The target is a type II toxin-antitoxin system HicA family toxin from Clostridia, possibly just one domain of it.

Target sequence: MPIRYTQGEIRQLLNKMGFVKARKKGTIYMGIGYDGQKRTVKFDYHKDSDYLKIGTLKQISISLGFISLEEMKKFIDNGYKKRFEN

Starting nanobody, numbered sequentially along the chain: QVQLQESGGGLVQAGGSLRLSCAASGSIFDDAFDGWYRQAPGKEREFVAGIFTSGNIIYADSVKGRFTISRDNAKNTVYLQMNSLKPEDTAVYYCAVEDLEALANSSNANGPYAYWGQGTQVTVSS

Folding the sequences together gives this model.
Amino acid sequence: MPIRYTQGEIRQLLNKMGFVKARKKGTIYMGIGYDGQKRTVKFDYHKDSDYLKIGTLKQISISLGFISLEEMKKFIDNGYKKRFEN
Amino acid sequence: QVQLQESGGGLVQAGGSLRLSCAASGSIFDDAFDGWYRQAPGKEREFVAGIFTSGNIIYADSVKGRFTISRDNAKNTVYLQMNSLKPEDTAVYYCAVEDLEALANSSNANGPYAYWGQGTQVTVSS
Repeated sequence: MPIRYTQGEIRQLLNKMGFVKARKKGTIYMGIGYDGQKRTVKFDYHKDSDYLKIGTLKQISISLGFISLEEMKKFIDNGYKKRFEN
Repeated sequence: QVQLQESGGGLVQAGGSLRLSCAASGSIFDDAFDGWYRQAPGKEREFVAGIFTSGNIIYADSVKGRFTISRDNAKNTVYLQMNSLKPEDTAVYYCAVEDLEALANSSNANGPYAYWGQGTQVTVSS
């Protein structure tokens, strides 16, 4: 099954990970990535219902500190649990 | 070019507090991210807290609820109030500023857009 996310779902992911918009306008968000490092991601938000292309999703997953898009999916499916735990 | 000067480090017992300051001089960026980082012996430098020119704030999970970052724009100074200090907070603390305009114009998310202070030692005894 191909992995698909809407822009609204990625916006929620960034919010759940504690990423914040770096500038009043633009596409830069900063926060603590999945790997525990400060990360910067470029996310060009327009509308919650729009799906992102697979290439954009892969770039976002790496920028957020995931090894792969599949790891990002597992994180989302597991309720946005940070590198925890147990 | 911007210059950063940290102050406020020292020796404190566990449970105590310190306030770090980072004064900026020279060419001040209009649109910046001002951050605190720390490096303990034998470990990689890690992010602690940062504040955007917009006022948005990021904290590392290990310091949330104990540390507070703030900025006095009139003095071009960023503060880190560190409360409830633990021995694991022992490190050299660095301030840094990132030029957000340069970052926005680059394809490199972590390129050489940050300017660093010299560091101040914080030691928390048990």

All structures and effects here were predicted by computation, and none was measured in an experiment.

In the model, N56V/A109V left the binder about as sticky toward the target as before. In CDR2, N56 had only grazed target V20 and K21, whereas valine packed against V20. In CDR3, V109 reached target T40 and K42, where alanine had made no lasting contact. Binder D31 stopped packing on target R23, however, which may have offset the additions. The starting design remained the template.

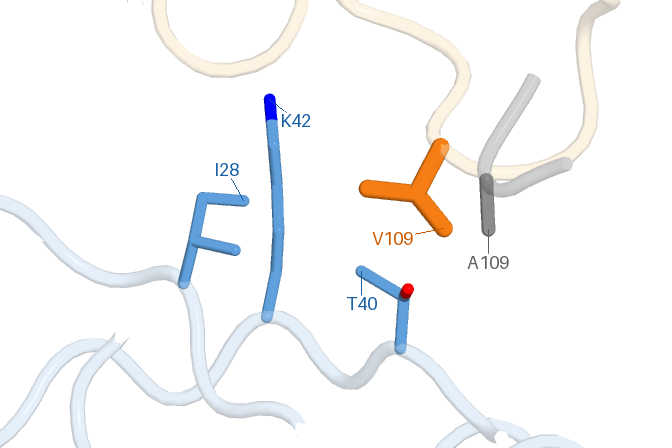
A109V near target I28, T40 and K42, with the old side chain in gray, the new one in orange and target residues in blue. Each close-up shows one of several predicted models, with close polar atoms joined by dashes; the text goes by what most predictions agree on, which may be fewer bonds.

Under E101G/A109S, the predicted affinity hardly moved. Both positions lie in CDR3. Glutamate and glycine at 101 each just brushed target R23, and neither residue at 109 held a contact. The glutamate's charge was apparently doing little here. The template stayed the same.

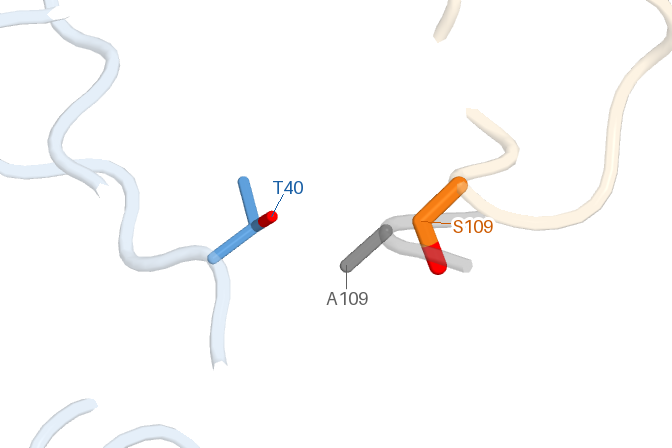
A109S beside target T40.

L103F/A109M was flagged for a large predicted affinity loss and dropped. CDR3's L103 had rested on target strand residue I28, but neither the phenylalanine nor M109 found a steady partner. Binder F33 also lost its packing on target K38, L100 its packing on R23, and S106 its backbone hydrogen bond to K42. One or both bulkier side chains may have unseated the loop.

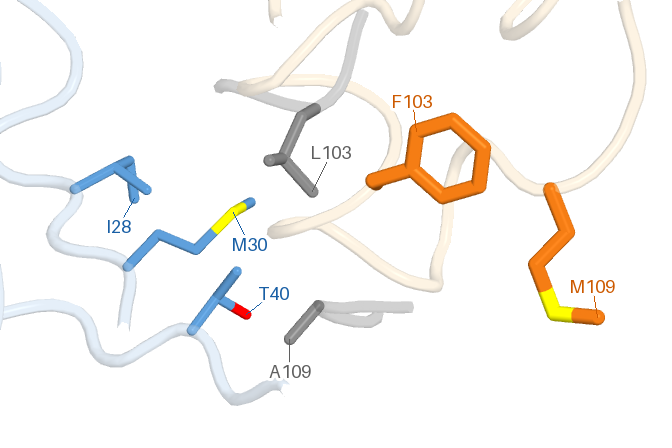
L103F/A109M with target I28, M30 and T40.

I58W/S106Q made the binder far less sticky in the model, and no reliable binding pose emerged. In the template, CDR2's I58 lay on the hydrophobic patch of target V20, M30 and I32, while CDR3's S106 made the backbone hydrogen bond to K42. Tryptophan may be too big for that patch, but the glutamine could also be responsible. Neither was kept.

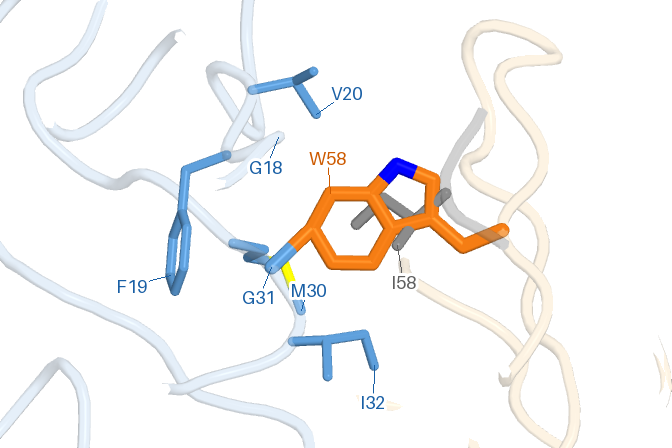
I58W among target V20, M30, G31 and I32.

With E98K/A109S, the computed affinity fell steeply, again without a trustworthy pose, and the pair was discarded. E98 in CDR3 had formed a salt bridge with target K38, so lysine would put like charges together. Since A109S had been tolerated alongside E101G, the charge reversal was the likelier cause.

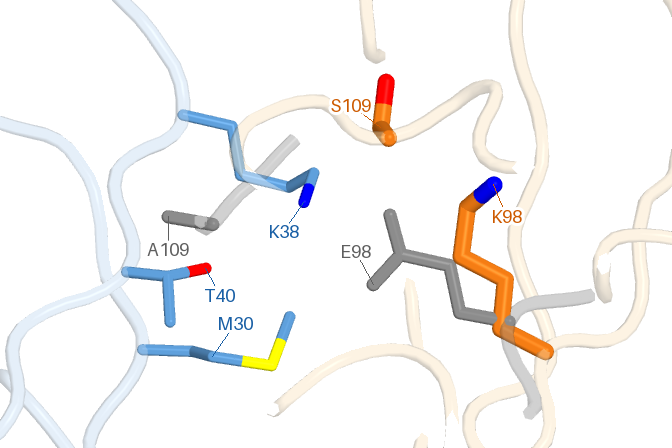
E98K/A109S with target M30, K38 and T40.

E98R/L103F drew a flag for a large predicted loss, and the model could not place the binder with confidence. Arginine also put a positive charge where the partner for target K38 had been, and phenylalanine replaced the leucine on target I28. Both mutations resembled earlier unfavorable designs, so either could have contributed. The template was unchanged.

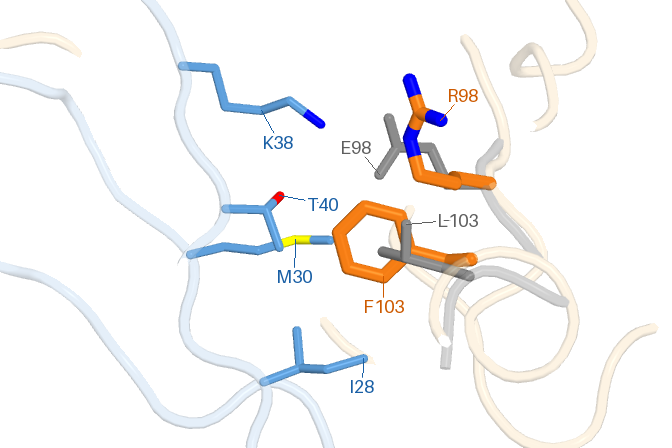
L103F/E98R laid onto the template's pose, with target I28, M30, K38 and T40.

The CDR1 pair D31N/F33Y rendered the modelled binder less sticky and was not kept. N31 still packed on target R23 but, being neutral, gave up the aspartate's salt bridge. Y33 lay against target M30 and K38 just as phenylalanine had. Binder E101 picked up a salt bridge to R23, evidently without making up the difference. The cost could have come from the lost charge or from the tyrosine's added hydroxyl.

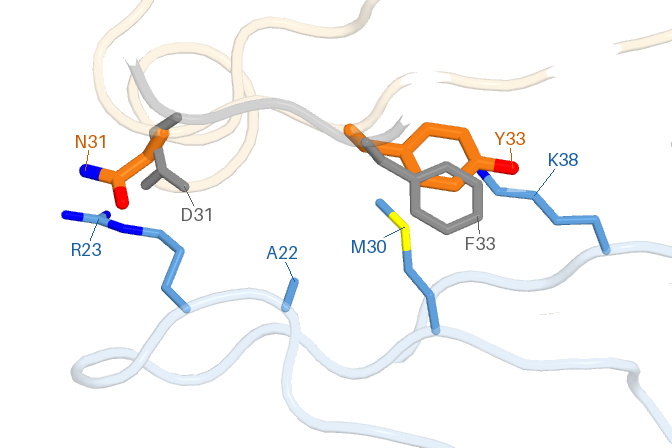
F33Y/D31N with target A22, R23, M30 and K38.

Under F33L/F52E, the expected affinity dropped sharply and the pose shifted. L33 retained target M30 and K38. In CDR2, F52 had covered target V20, A22 and M30, while glutamate reached only A22 and M30, bringing a charge onto a greasy surface that probably suits it poorly. Binder I58 came off V20, and L100 came off A22 and R23. New contacts from binder E101 to target I28 and N105 to K42 did not compensate, so the starting design stayed the template.

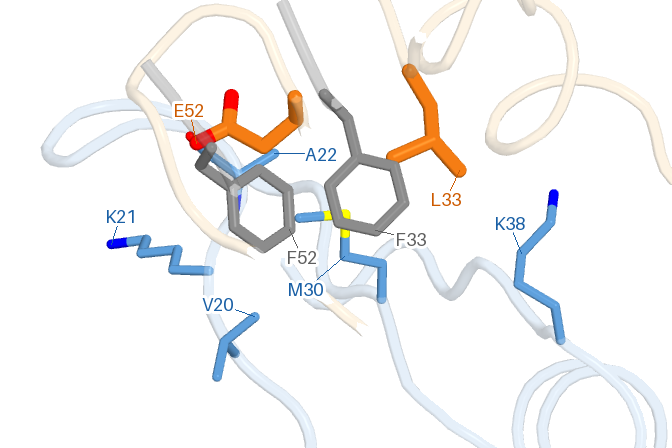
F52E/F33L with target V20, K21, A22, M30 and K38.

E101D/S107P, both in CDR3, was flagged for a predicted affinity gain. Where glutamate had merely skimmed target R23, the shorter aspartate formed a salt bridge, and neighboring binder L100 gained a backbone hydrogen bond to the same arginine. Position 107 had no steady contact before or after, although proline could have helped by stiffening the loop. This design became the template, with both mutations carried forward.

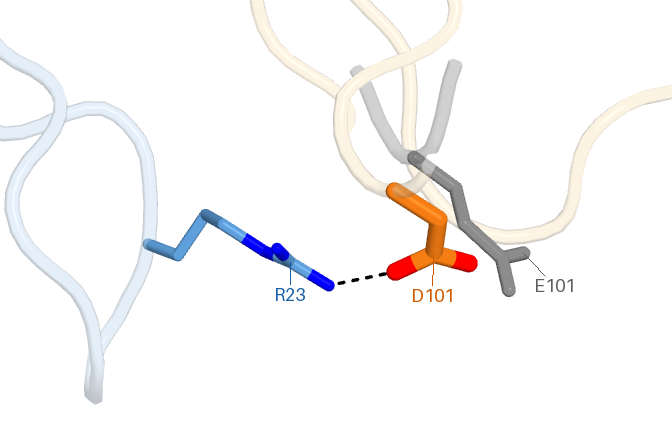
E101D beside target R23.

In the model, the CDR3 mutations E98W/N110K left the binder much less sticky. Tryptophan packed on target K38 but could not replace the salt bridge, and K110 lost the asparagine's faint touch on T40. Binder L103 also lost its packing on target I28 and its backbone hydrogen bond to K42, and A109 left T40. Every design that removed the acid at 98 had now fared badly, suggesting that K38 needs a counter-charge. The pair was rejected.

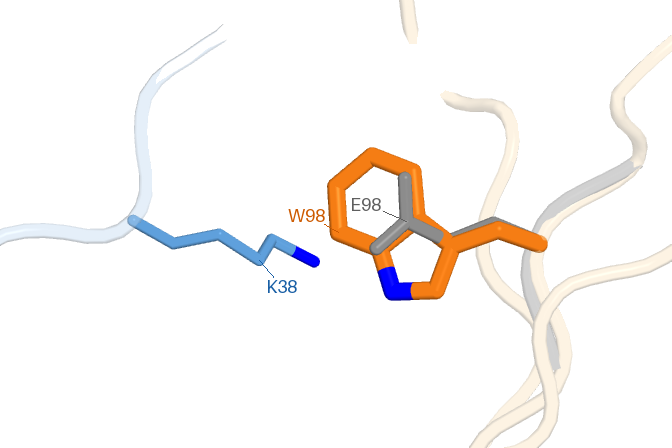
E98W beside target K38, with the old binder laid onto the new pose.

With F52Y/D101N, the predicted affinity went far down, and the template was retained. Tyrosine kept the phenylalanine's packing, extended it to target K21 and hydrogen-bonded to the backbone of V20 and M30. Binder A104 also gained a backbone hydrogen bond to target K42. Meanwhile, N101 reduced the salt bridge with R23 to a hydrogen bond. Losing that charge may have outweighed the additions, though the contacts alone did not explain so large a drop.

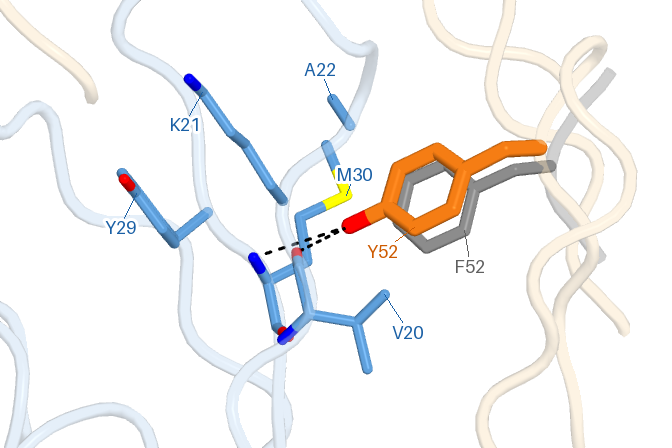
F52Y with target V20, K21, A22, Y29 and M30.

The flag on F52L/N108I was a predicted gain in affinity. Leucine packed only on target A22, giving up V20 and M30, and CDR3's I108 lost the asparagine's glancing contact with K42. The new contacts came from CDR2 neighbors: N56 hydrogen-bonded to the backbone of target K21, and I58 extended onto G31. A smaller hydrophobic residue at 52 may have let the loop settle closer. Both mutations entered the template.

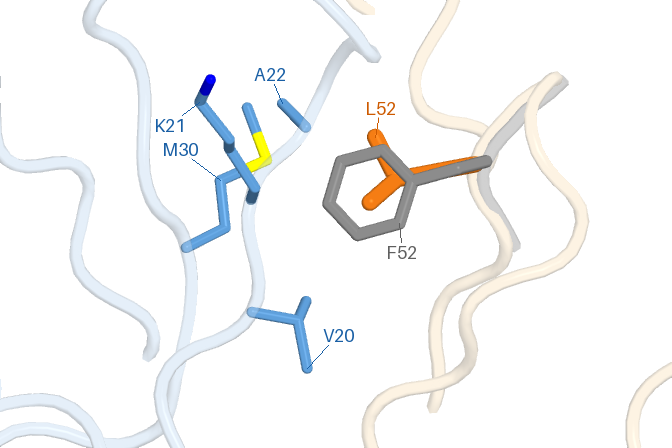
F52L with target V20, K21, A22 and M30.

I58N/Y59M, in CDR2, made the computed binder far less sticky. Isoleucine had packed across target V20, M30, G31 and I32, but the polar asparagine only grazed that area, and binder N56 lost its bond to the K21 backbone. Position 59 barely reached target I32 either way, which pointed to I58N as the probable cause. Binder L100 gained packing on target A22 and M30 without rescuing the design, and it was dropped.

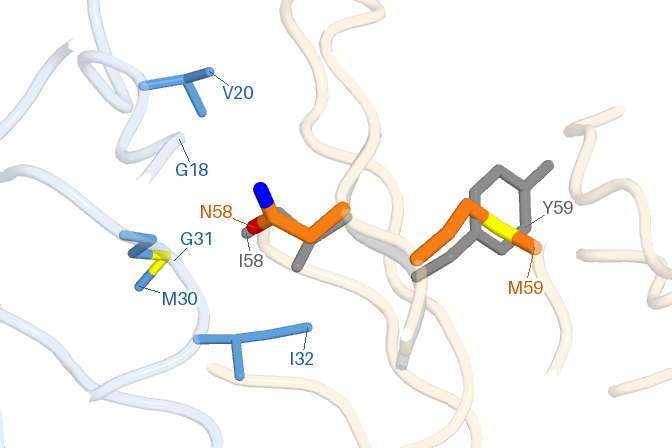
I58N/Y59M with target G18, V20, M30, G31 and I32.

Under D101S/S106G, the modelled affinity fell a long way and the binder shifted position. Serine hardly touched target R23, so the salt bridge was gone. Binder residues 106 and 103 both lost their backbone hydrogen bonds to target K42. As with D101N, removing a charge that was engaged with R23 looked costly, though the glycine might also have loosened the loop. The template did not change.

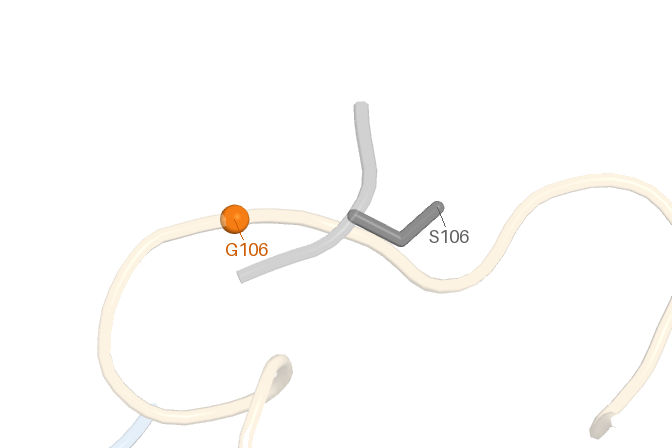
S106G with the old binder laid onto the new pose and no target residue close enough to be drawn.

Y59L/A104I was flagged for a predicted affinity loss and set aside. L59 stayed at the fringe of target I32. In CDR3, I104 packed on target R23 and I28 and made a backbone hydrogen bond to K42, all residues that alanine had only brushed. However, binder L103 came off I28, and L100 lost its backbone hydrogen bond to R23 while gaining packing on A22. The larger side chain seemed to compete with its neighbors.

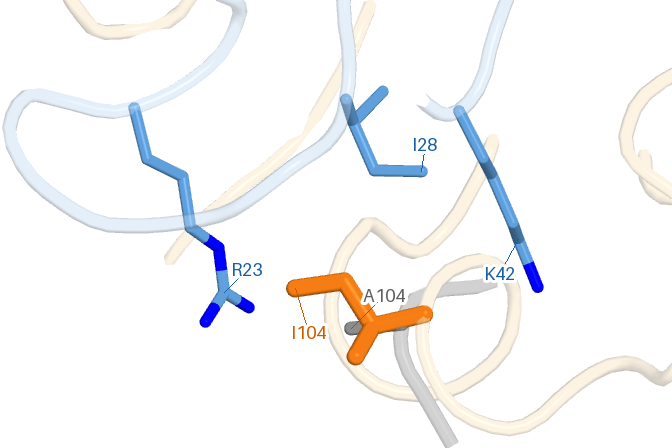
A104I with target R23, I28 and K42.

L103I/S106G rendered the binder stickier in the prediction and became the template. Isoleucine kept the packing on target I28, and both new residues preserved their backbone hydrogen bonds to K42. Elsewhere, binder L100 gained packing on target A22, while N110 packed on R39 and hydrogen-bonded to the backbone of helix residue S63. A subtle reseating of CDR3 could explain this. Glycine was evidently acceptable at 106 here, which strengthened the case against D101S earlier.

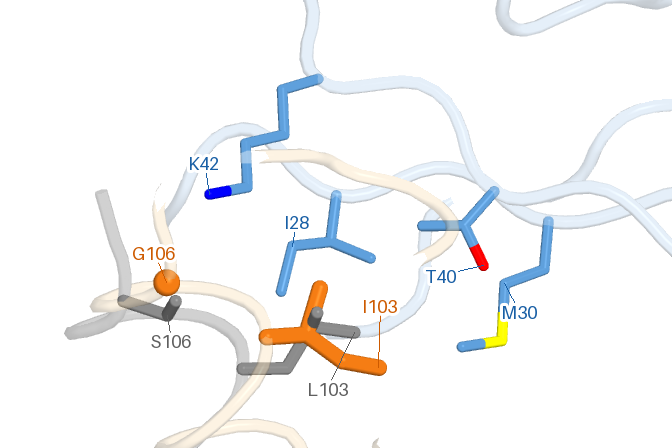
L103I/S106G with target I28, M30, T40 and K42.

That design was the best overall, carrying F52L/E101D/L103I/S106G/S107P/N108I. It had a confidently modelled interface and was predicted to bind far better than the starting nanobody.

Final sequence: QVQLQESGGGLVQAGGSLRLSCAASGSIFDDAFDGWYRQAPGKEREFVAGILTSGNIIYADSVKGRFTISRDNAKNTVYLQMNSLKPEDTAVYYCAVEDLDAIANGPIANGPYAYWGQGTQVTVSS

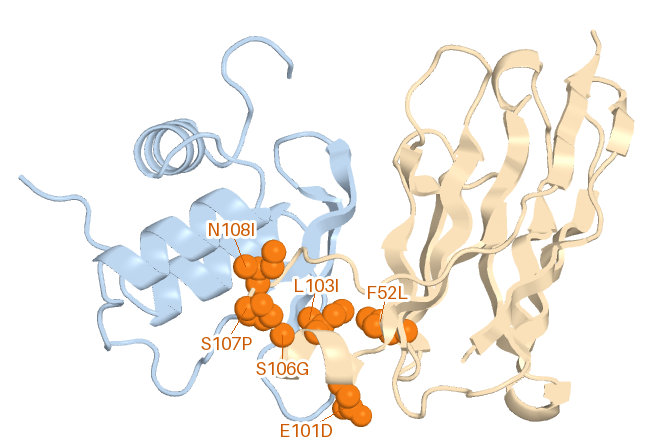
The whole final complex, with the target in pale blue, the binder in pale orange and side chains that differ from the start as orange spheres.

Because mutations came in pairs, the lessons for single positions are inferences. The predictions favored acidic partners for the target's basic residues: binder E98 for K38, and D31 and D101 for R23. Designs that neutralized or reversed an established salt bridge always lost ground, even when they added other contacts.

They also favored moderately sized hydrophobic side chains on the target's V20, A22, M30 and I32 surface, with isoleucine at binder 58 and leucine at 52 and 100. Binder F33 and the untested framework residue F47 covered target M30, I32 and K38 between them. Target I28 was best served by isoleucine or leucine at binder 103, next to a small A104. Backbone hydrogen bonds completed the interface, from binder 103, 104 and 106 to target K42, from N56 to K21, and from N110 to T40 and S63.

The things to avoid, by these predictions, were a positive charge at binder 98, polar or charged replacements at 52 and 58, and extra bulk at 58, 103 or 104. New contacts were of little use when they displaced the ones already holding the loops in place.